Trials against the Uma2 family endonuclease from Cyanophyceae: a minibinder worked one step at a time

The target is a Uma2 family endonuclease from Cyanophyceae, possibly a single domain of it.

Target sequence: MSGGSEEHNCIVGNIYASLLAHLRGSECQIFSADMKVKISLAENDSDFFYYPDVMVTCDPQDTEKYYKSYPCLIVEVLSLSTKDIDKQEKLLNYQSLESLQEYVLVSKTGMKVAIYRRLEVGCWSGEILGKEDCLKLNSVGLTLTMTDIYDEVLIG

Starting binder sequence: QKRRKATEAAADKVIERLAKAKARAKGAKNKSPAARLTEQDIQTFVIFYAFLNDFDEDDKRALWRFAKELLRKR

Predicted complex (target, then binder):
Amino acid sequence: MSGGSEEHNCIVGNIYASLLAHLRGSECQIFSADMKVKISLAENDSDFFYYPDVMVTCDPQDTEKYYKSYPCLIVEVLSLSTKDIDKQEKLLNYQSLESLQEYVLVSKTGMKVAIYRRLEVGCWSGEILGKEDCLKLNSVGLTLTMTDIYDEVLIG
Amino acid sequence: QKRRKATEAAADKVIERLAKAKARAKGAKNKSPAARLTEQDIQTFVIFYAFLNDFDEDDKRALWRFAKELLRKR
């Protein structure tokens, strides 16, 4: 049934569709699931590749066909489980991307969203949003309600 | 209190896991000062941990406080 569960698929689709409609005609490109992001750490020549659930890049220099380097927004849909806690390296690697303005974690098991926002170089804020909050994506100028995110999703 | 002790234990795990993650993000063999944790690193992970474990605001603030205290001891 779900190699990404039904809930995961629906949430990704809801977010992708809203962003696609909003970004239509702009310089921004949006991708779901199968486009990887490349993170290069200049200090040690290490490259990290991840496949975010949703990614937006508005940088005209982001021309590679098989990976993107300059996303402004990344969204990942997670189950709230201890297995995901081992992904803290990913958090730090994403924060090293100078282009990235917002990094969003969406729960597929409850109406709960975490958002990290870049304030300035090396400085991020973070908050957890619940059922009564809206997800404000300043990087792309779009606000999503929990209804927008969780439409047609059975939580629980 | 039992709840406070659980939050203190979580703070220890946050610090330990974050230090390992930062070392891996900078390279596995790197023992540089860059492997040292900052307040920003702590905030990043406190929010992540609270999100994954469905902490309420009180538990999140307690985790933040204990993690910062552990960082200052180093």

Nobody has measured binding here: the structures and the effects of the mutations alike are computed by a structure prediction model.

1. Problem: Does L52D, in the binder's helix 2, weaken or strengthen binding to the target?
Solution: Neither; predicted binding is steady, and the working design stays as it was. L52 lies against the target's D84. D52 turns instead to the target's S81 and T82, with a hydrogen bond to the backbone of T82. Leucine offers only a greasy surface, while aspartate is charged and can hydrogen-bond, so the new polar contact probably makes up for the lost one.

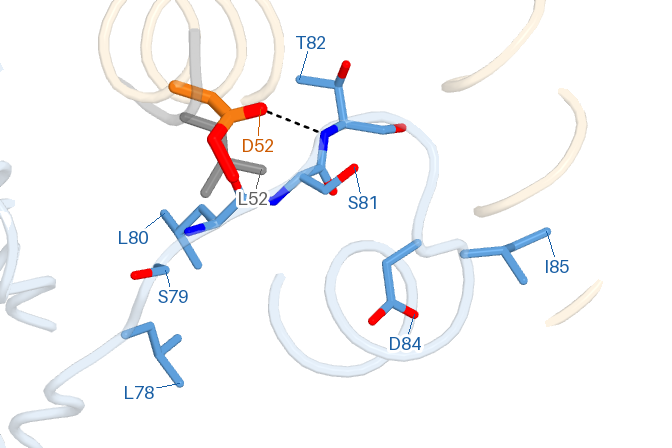
Close-up of L52D, with the old side chain in gray, the new one in orange and target residues, including S81, T82 and D84, in blue. Throughout, dashed lines are the polar contacts of just the one model drawn; some don't hold up in repeat predictions, and the text doesn't count them.

2. Problem: Tell me whether K26F + T44N affects how the binder binds the target. K26 is at the end of helix 1 and T44 is in helix 2.
Solution: It seems to: predicted binding improves, and both mutations enter the working design. K26 has a salt bridge to the target's E43 and a backbone hydrogen bond to the target's N44. F26 gives up both and rests against E43, while the backbone of neighboring A25 picks up a bond to the target's N44. On helix 2, the binder's N44 keeps what T44 had, a hydrogen bond to Q95 and a backbone one to Y116. Asparagine's polar side chain plausibly suits Q95, but the pair was tried together, so neither mutation can claim the gain.

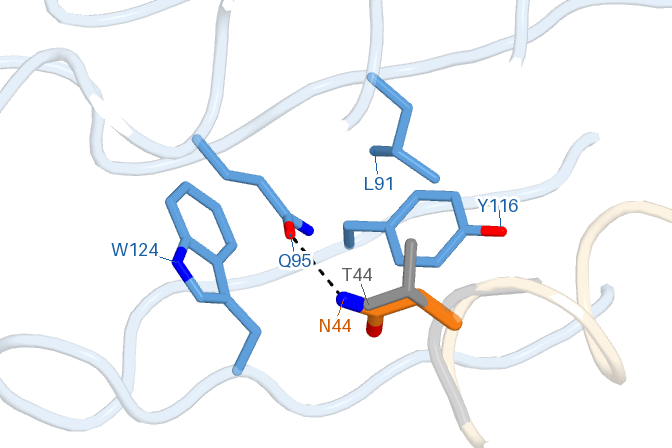
Close-up of T44N, with target residues L91, Q95, Y116 and W124.

3. Problem: Does the I47L variant, changed in the middle of helix 2, retain less affinity for the target than the working design?
Solution: No, it is predicted to retain the same, and the working design keeps I47. I47 sits against Y116, G126 and I128 on the target's strands. L47 touches all three and adds E127. The two side chains are equally greasy and the same size, which probably explains why the swap matters so little.

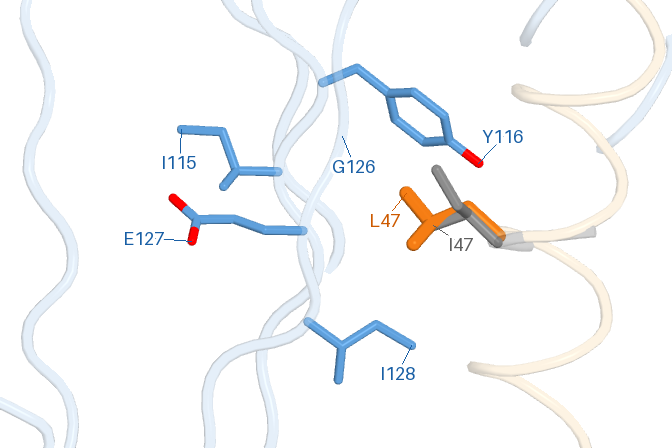
Close-up of I47L, with target residues Y116, G126, E127 and I128.

4. Problem: Tell me plainly whether F48W + F51R, both in helix 2, helps or harms the binder's binding.
Solution: Harms, and the predicted loss is large; the working design is unchanged. F48 lies against I85, K87, Q88 and L105. F51 is surrounded by L80, L105, V113, A114 and I128, among others. The model can't place the double variant reliably, so its new contacts can't be read. A likely reason is that arginine brings a charge into F51's mostly greasy surroundings, though the trial doesn't separate it from the bulkier tryptophan at 48.

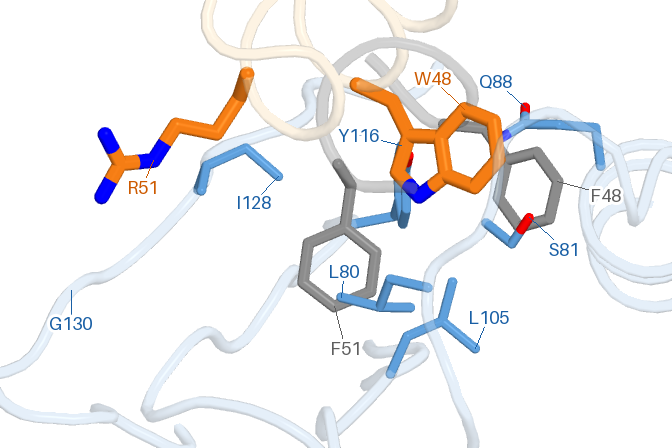
Close-up of F48W and F51R, with target residues L80, Q88, L105, Y116 and I128 among those drawn.

5. Problem: Good or bad for binding: F48L + L52D, again in helix 2?
Solution: Good, by prediction, and the working design now carries both. L48 keeps K87, Q88 and the backbone hydrogen bond to Y116, but lets go of I85 and L105. L52 touched L80, D84 and I85; D52 forms a salt bridge with the target's K87, despite the like charge of D84 close by. That bridge is a plausible source of the gain. L52D alone was steady in the starting design, but F48L has no trial of its own, so the credit stays shared.

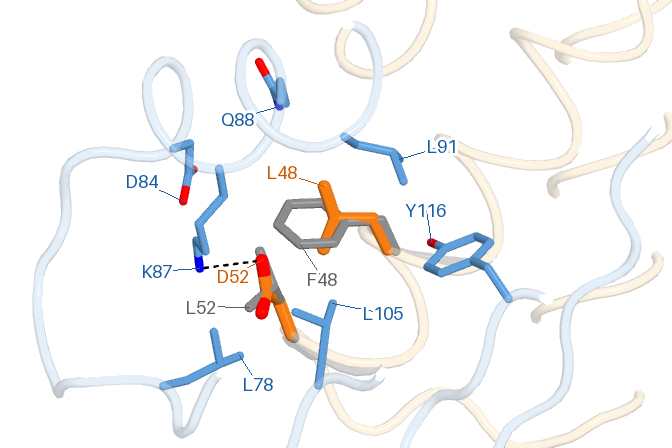
Close-up of F48L and L52D, with target residues D84, K87, Q88, L105 and Y116 among those drawn.

6. Problem: Does A34P + F45E weaken or strengthen binding to the target? A34 is in the loop between helices 1 and 2, and F45 is in helix 2.
Solution: Neither; the prediction holds steady, and neither mutation is kept. Position 34 has no lasting contact with the target before or after. F45 covers Q88, L91 and L92 on a target helix. E45 loses the two leucines but gains a hydrogen bond to Q88, a polar partner that may offset the lost greasy contact.

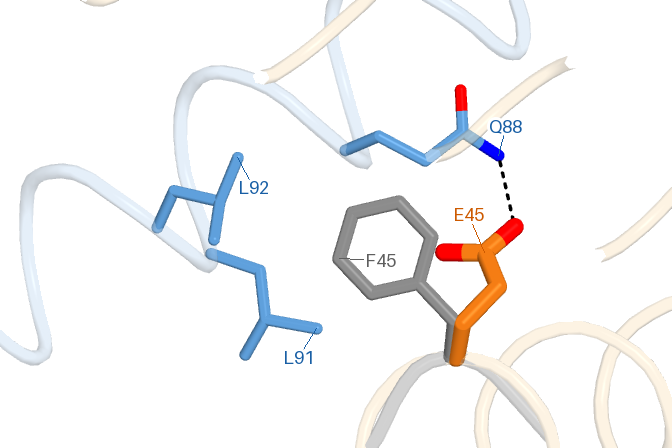
Close-up of F45E, with target residues Q88, L91 and L92.

7. Problem: Tell me whether E57K, in helix 3, affects how the binder binds the target.
Solution: It doesn't appear to, as far as the model can tell, and the working design keeps E57. Neither glutamate nor lysine reaches the target. Even a full reversal of charge seems to count for little at this distance.

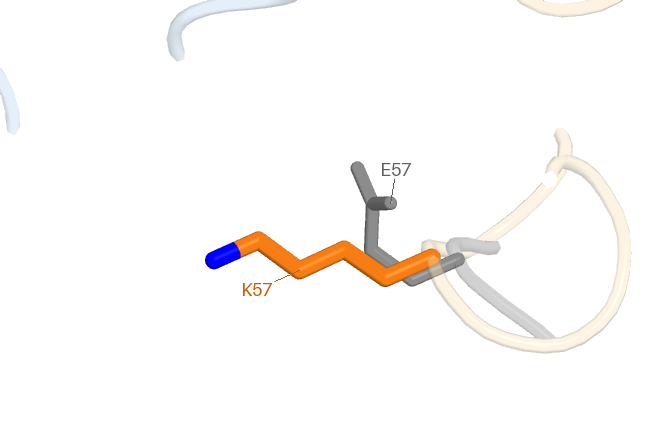
Close-up of E57K, where no target residue is close enough to be drawn.

8. Problem: Does the R17Q + F45Y variant, with one mutation in helix 1 and one in helix 2, retain less affinity for the target than the working design?
Solution: No, it is expected to retain about the same, and the working design stands. R17 lies on Q88 and has a salt bridge with D84; uncharged Q17 loses the bridge and only brushes I85 and Q88. Y45, like E45 before it, exchanges L91 and L92 for a hydrogen bond to Q88. That new bond may help balance the losses.

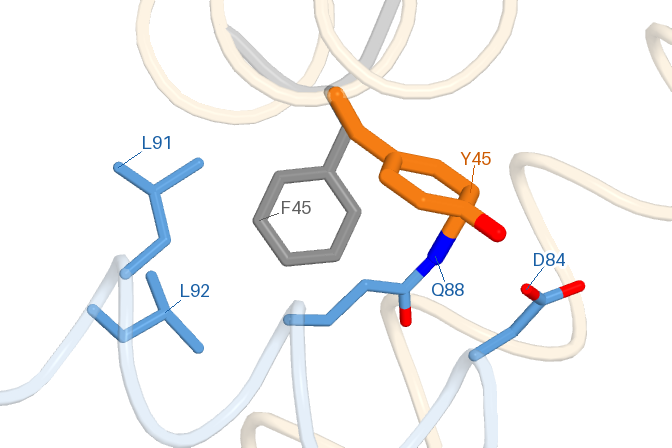
Close-up of F45Y, with target residues D84, Q88, L91 and L92.

9. Problem: Tell me plainly whether Q43M + I47W, both in helix 2, helps or harms the binder's binding.
Solution: Harms, according to the model, and the working design keeps Q43 and I47. Q43 has no steady contact, and M43 just grazes W124. W47 keeps Y116, G126 and I128 and adds E127. The contacts therefore don't explain the loss. Tryptophan is much larger than isoleucine, and its bulk may fit poorly here, but Q43M could share the blame.

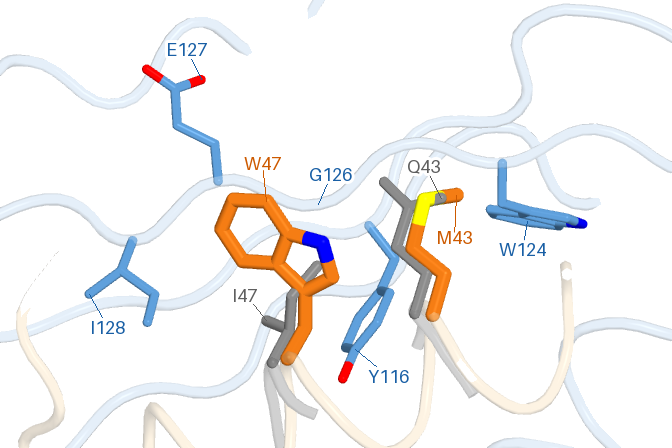
Close-up of I47W and Q43M, with target residues Y116, W124, G126, E127 and I128.

10. Problem: Good or bad for binding: A21P in helix 1 + A50F in helix 2?
Solution: Bad, with a large predicted loss, and the working design is unchanged. A21 lies against Q88, and A50 lightly touches I128. The variant can't be placed with confidence, so there are no new contacts to compare. Proline tends to disrupt helices, which makes A21P a natural suspect, but A50F also adds bulk and the two weren't separated.

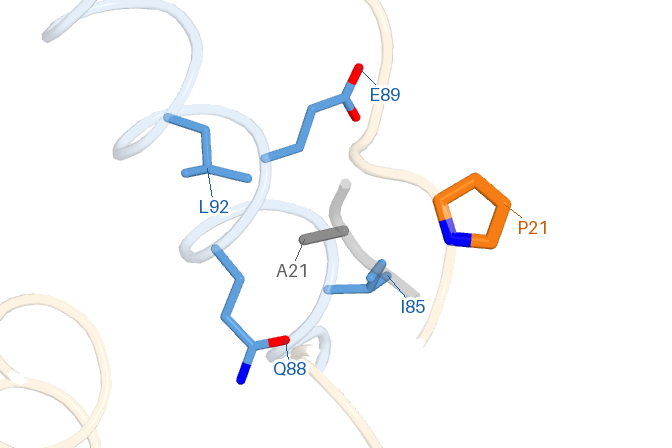
Close-up of A21P, the variant laid onto the earlier design's pose, with target residues I85, Q88, E89 and L92.

11. Problem: Does R17L + G27K weaken or strengthen binding to the target? R17 is in helix 1, and G27 is in the loop just after it.
Solution: Weakens, the model predicts, and neither mutation is kept. L17 still touches D84 and gains I85, but has no charge with which to keep the salt bridge to D84. K27 loses G27's slight contact with the target's N44, and the backbone hydrogen bond from A25 to that same residue disappears. R17Q lost the salt bridge too, in a variant that held steady, so the loss near position 27 may matter more.

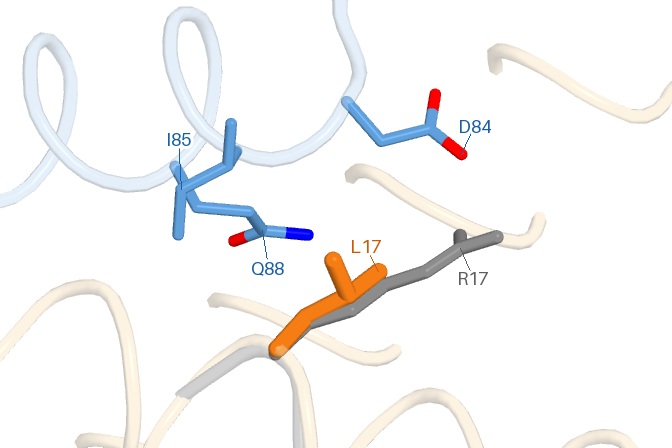
Close-up of R17L, with target residues D84, I85 and Q88.

12. Problem: Tell me whether G27Y, alone in that loop, affects how the binder binds the target.
Solution: It seems to: predicted binding weakens, and G27 stays in the working design. Y27 finds no steady contact of its own. A25 again loses its backbone hydrogen bond to the target's N44, and R17 comes away from Q88, while K29 gains L41. Glycine has no side chain, so any replacement adds bulk, which may disturb this close approach.

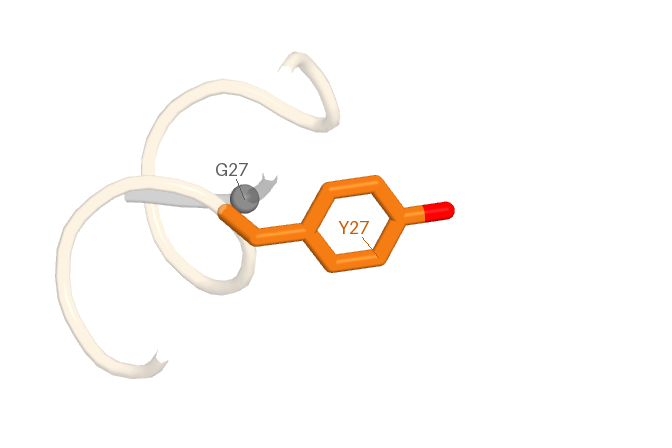
Close-up of G27Y, where no target residue is close enough to be drawn.

13. Problem: Does the G27A + A34S variant, with both mutations in the loop, retain less affinity for the target than the working design?
Solution: Yes, it is predicted to retain less, and the working design stands. Neither A27 nor S34 has a steady contact with the target. The A25 bond to the target's N44 is missing once more, as with lysine and tyrosine at 27. Even alanine's small side chain may be too much there, though A34S can't be ruled out as a contributor.

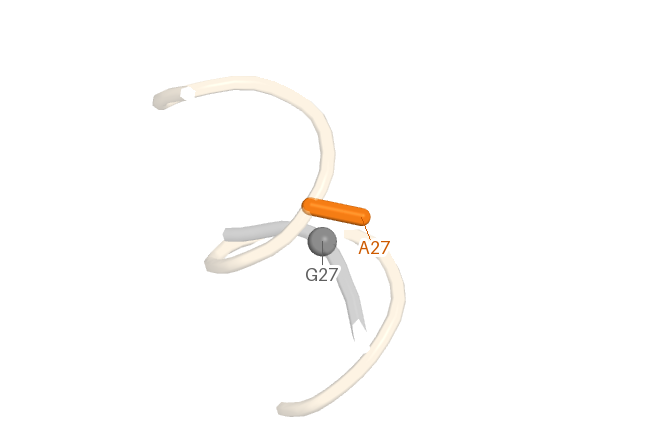
Close-up of G27A, where no target residue is close enough to be drawn.

14. Problem: Tell me plainly whether A25V, near the end of helix 1, helps or harms the binder's binding.
Solution: Helps, by prediction, and V25 joins the working design. A25 offers only its backbone hydrogen bond to the target's N44. V25 keeps that bond and also reaches E89, L92 and N93. Valine's larger greasy side chain probably finds useful cover against L92, and as the only mutation here, it earns the credit.

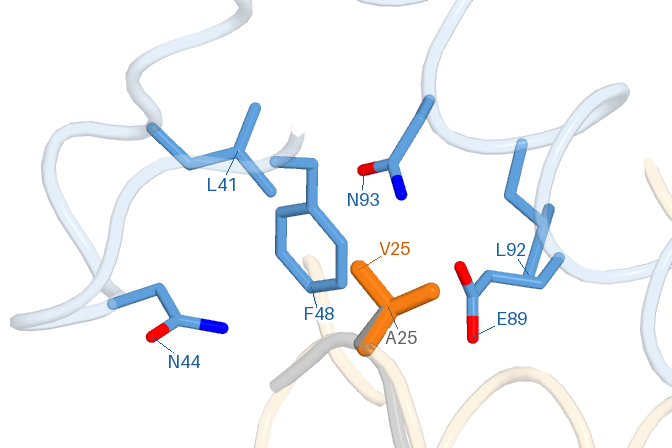
Close-up of A25V, with target residues N44, E89, L92 and N93 among those drawn.

15. Problem: Good or bad for binding: L48M + A50I, both in helix 2?
Solution: Bad, and the modelled loss is large; the working design keeps L48 and A50. M48 holds K87, L91 and the backbone hydrogen bond to Y116, exchanging Q88 for L105. I50 lightly touches K112 as well as I128. Elsewhere, Q40 loses C123 and F45 loses L91, but other contacts are gained. Nothing in this mixed picture accounts for so large a drop, and the two mutations can't be told apart.

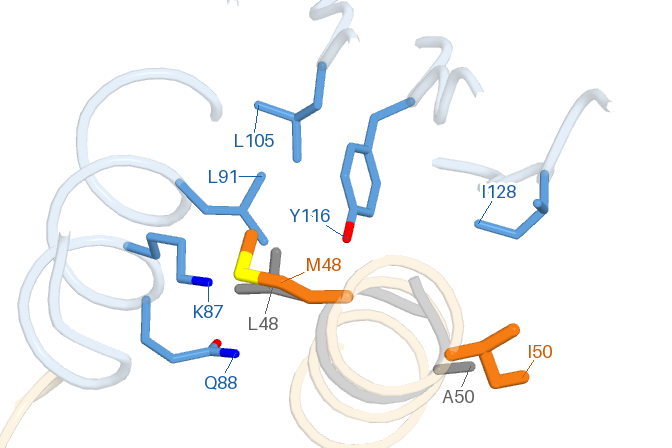
Close-up of L48M and A50I, with target residues K87, Q88, L91, L105, Y116 and I128.

16. Problem: Does R24Q in helix 1 + D52G in helix 2 weaken or strengthen binding to the target?
Solution: Weakens, with a large predicted loss, and neither mutation is kept. R24 has salt bridges with D86 and E89, and D52 has one with K87. Q24 keeps only a contact with E89, and G52 reaches nothing. The binder's N44 also loses its hydrogen bond to Q95. Removing charges that face opposite charges is the likely reason, though the share of each mutation is unknown.

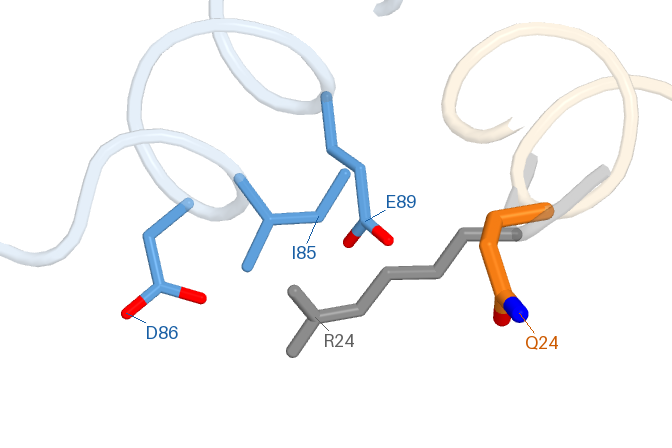
Close-up of R24Q, with target residues I85, D86 and E89.

The best design overall is the one that gained A25V in trial 14. It carries A25V, K26F, T44N, F48L and L52D, and is predicted to bind far better than the starting design.

Final binder sequence: QKRRKATEAAADKVIERLAKAKARVFGAKNKSPAARLTEQDIQNFVILYAFDNDFDEDDKRALWRFAKELLRKR

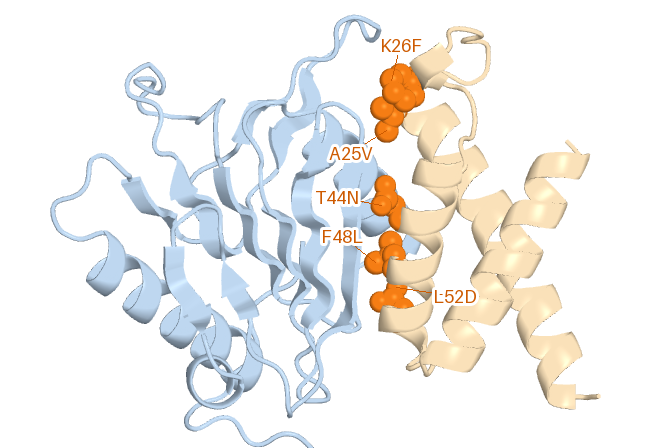
The whole final complex, with the target in pale blue, the binder in pale orange and the side chains that differ from the start as orange spheres.

What does this target want from a binder? The predictions favor a greasy center on helix 2, with I47 against Y116 and I128, L48 beside L91, and F51 among L105, V113, A114 and I128. Position 47 accepts leucine, while tryptophan was tried only in a losing pair. Arginine at 51 is best avoided, though it too was tested only in a pair. Position 45 is forgiving: phenylalanine, glutamate and tyrosine all serve, each variant tried with a second mutation.

Around that center, charges should face their opposites: R24 toward D86 and E89, and D52 toward K87. The binder's N44 adds polar contact with Q95. At the end of helix 1, a modest greasy residue such as V25 is favored, and G27 should stay glycine, since all three variants that replaced it are predicted to be weaker. It also seems prudent to keep proline out of helix 1 and to leave A50 small, although both warnings come from paired mutations.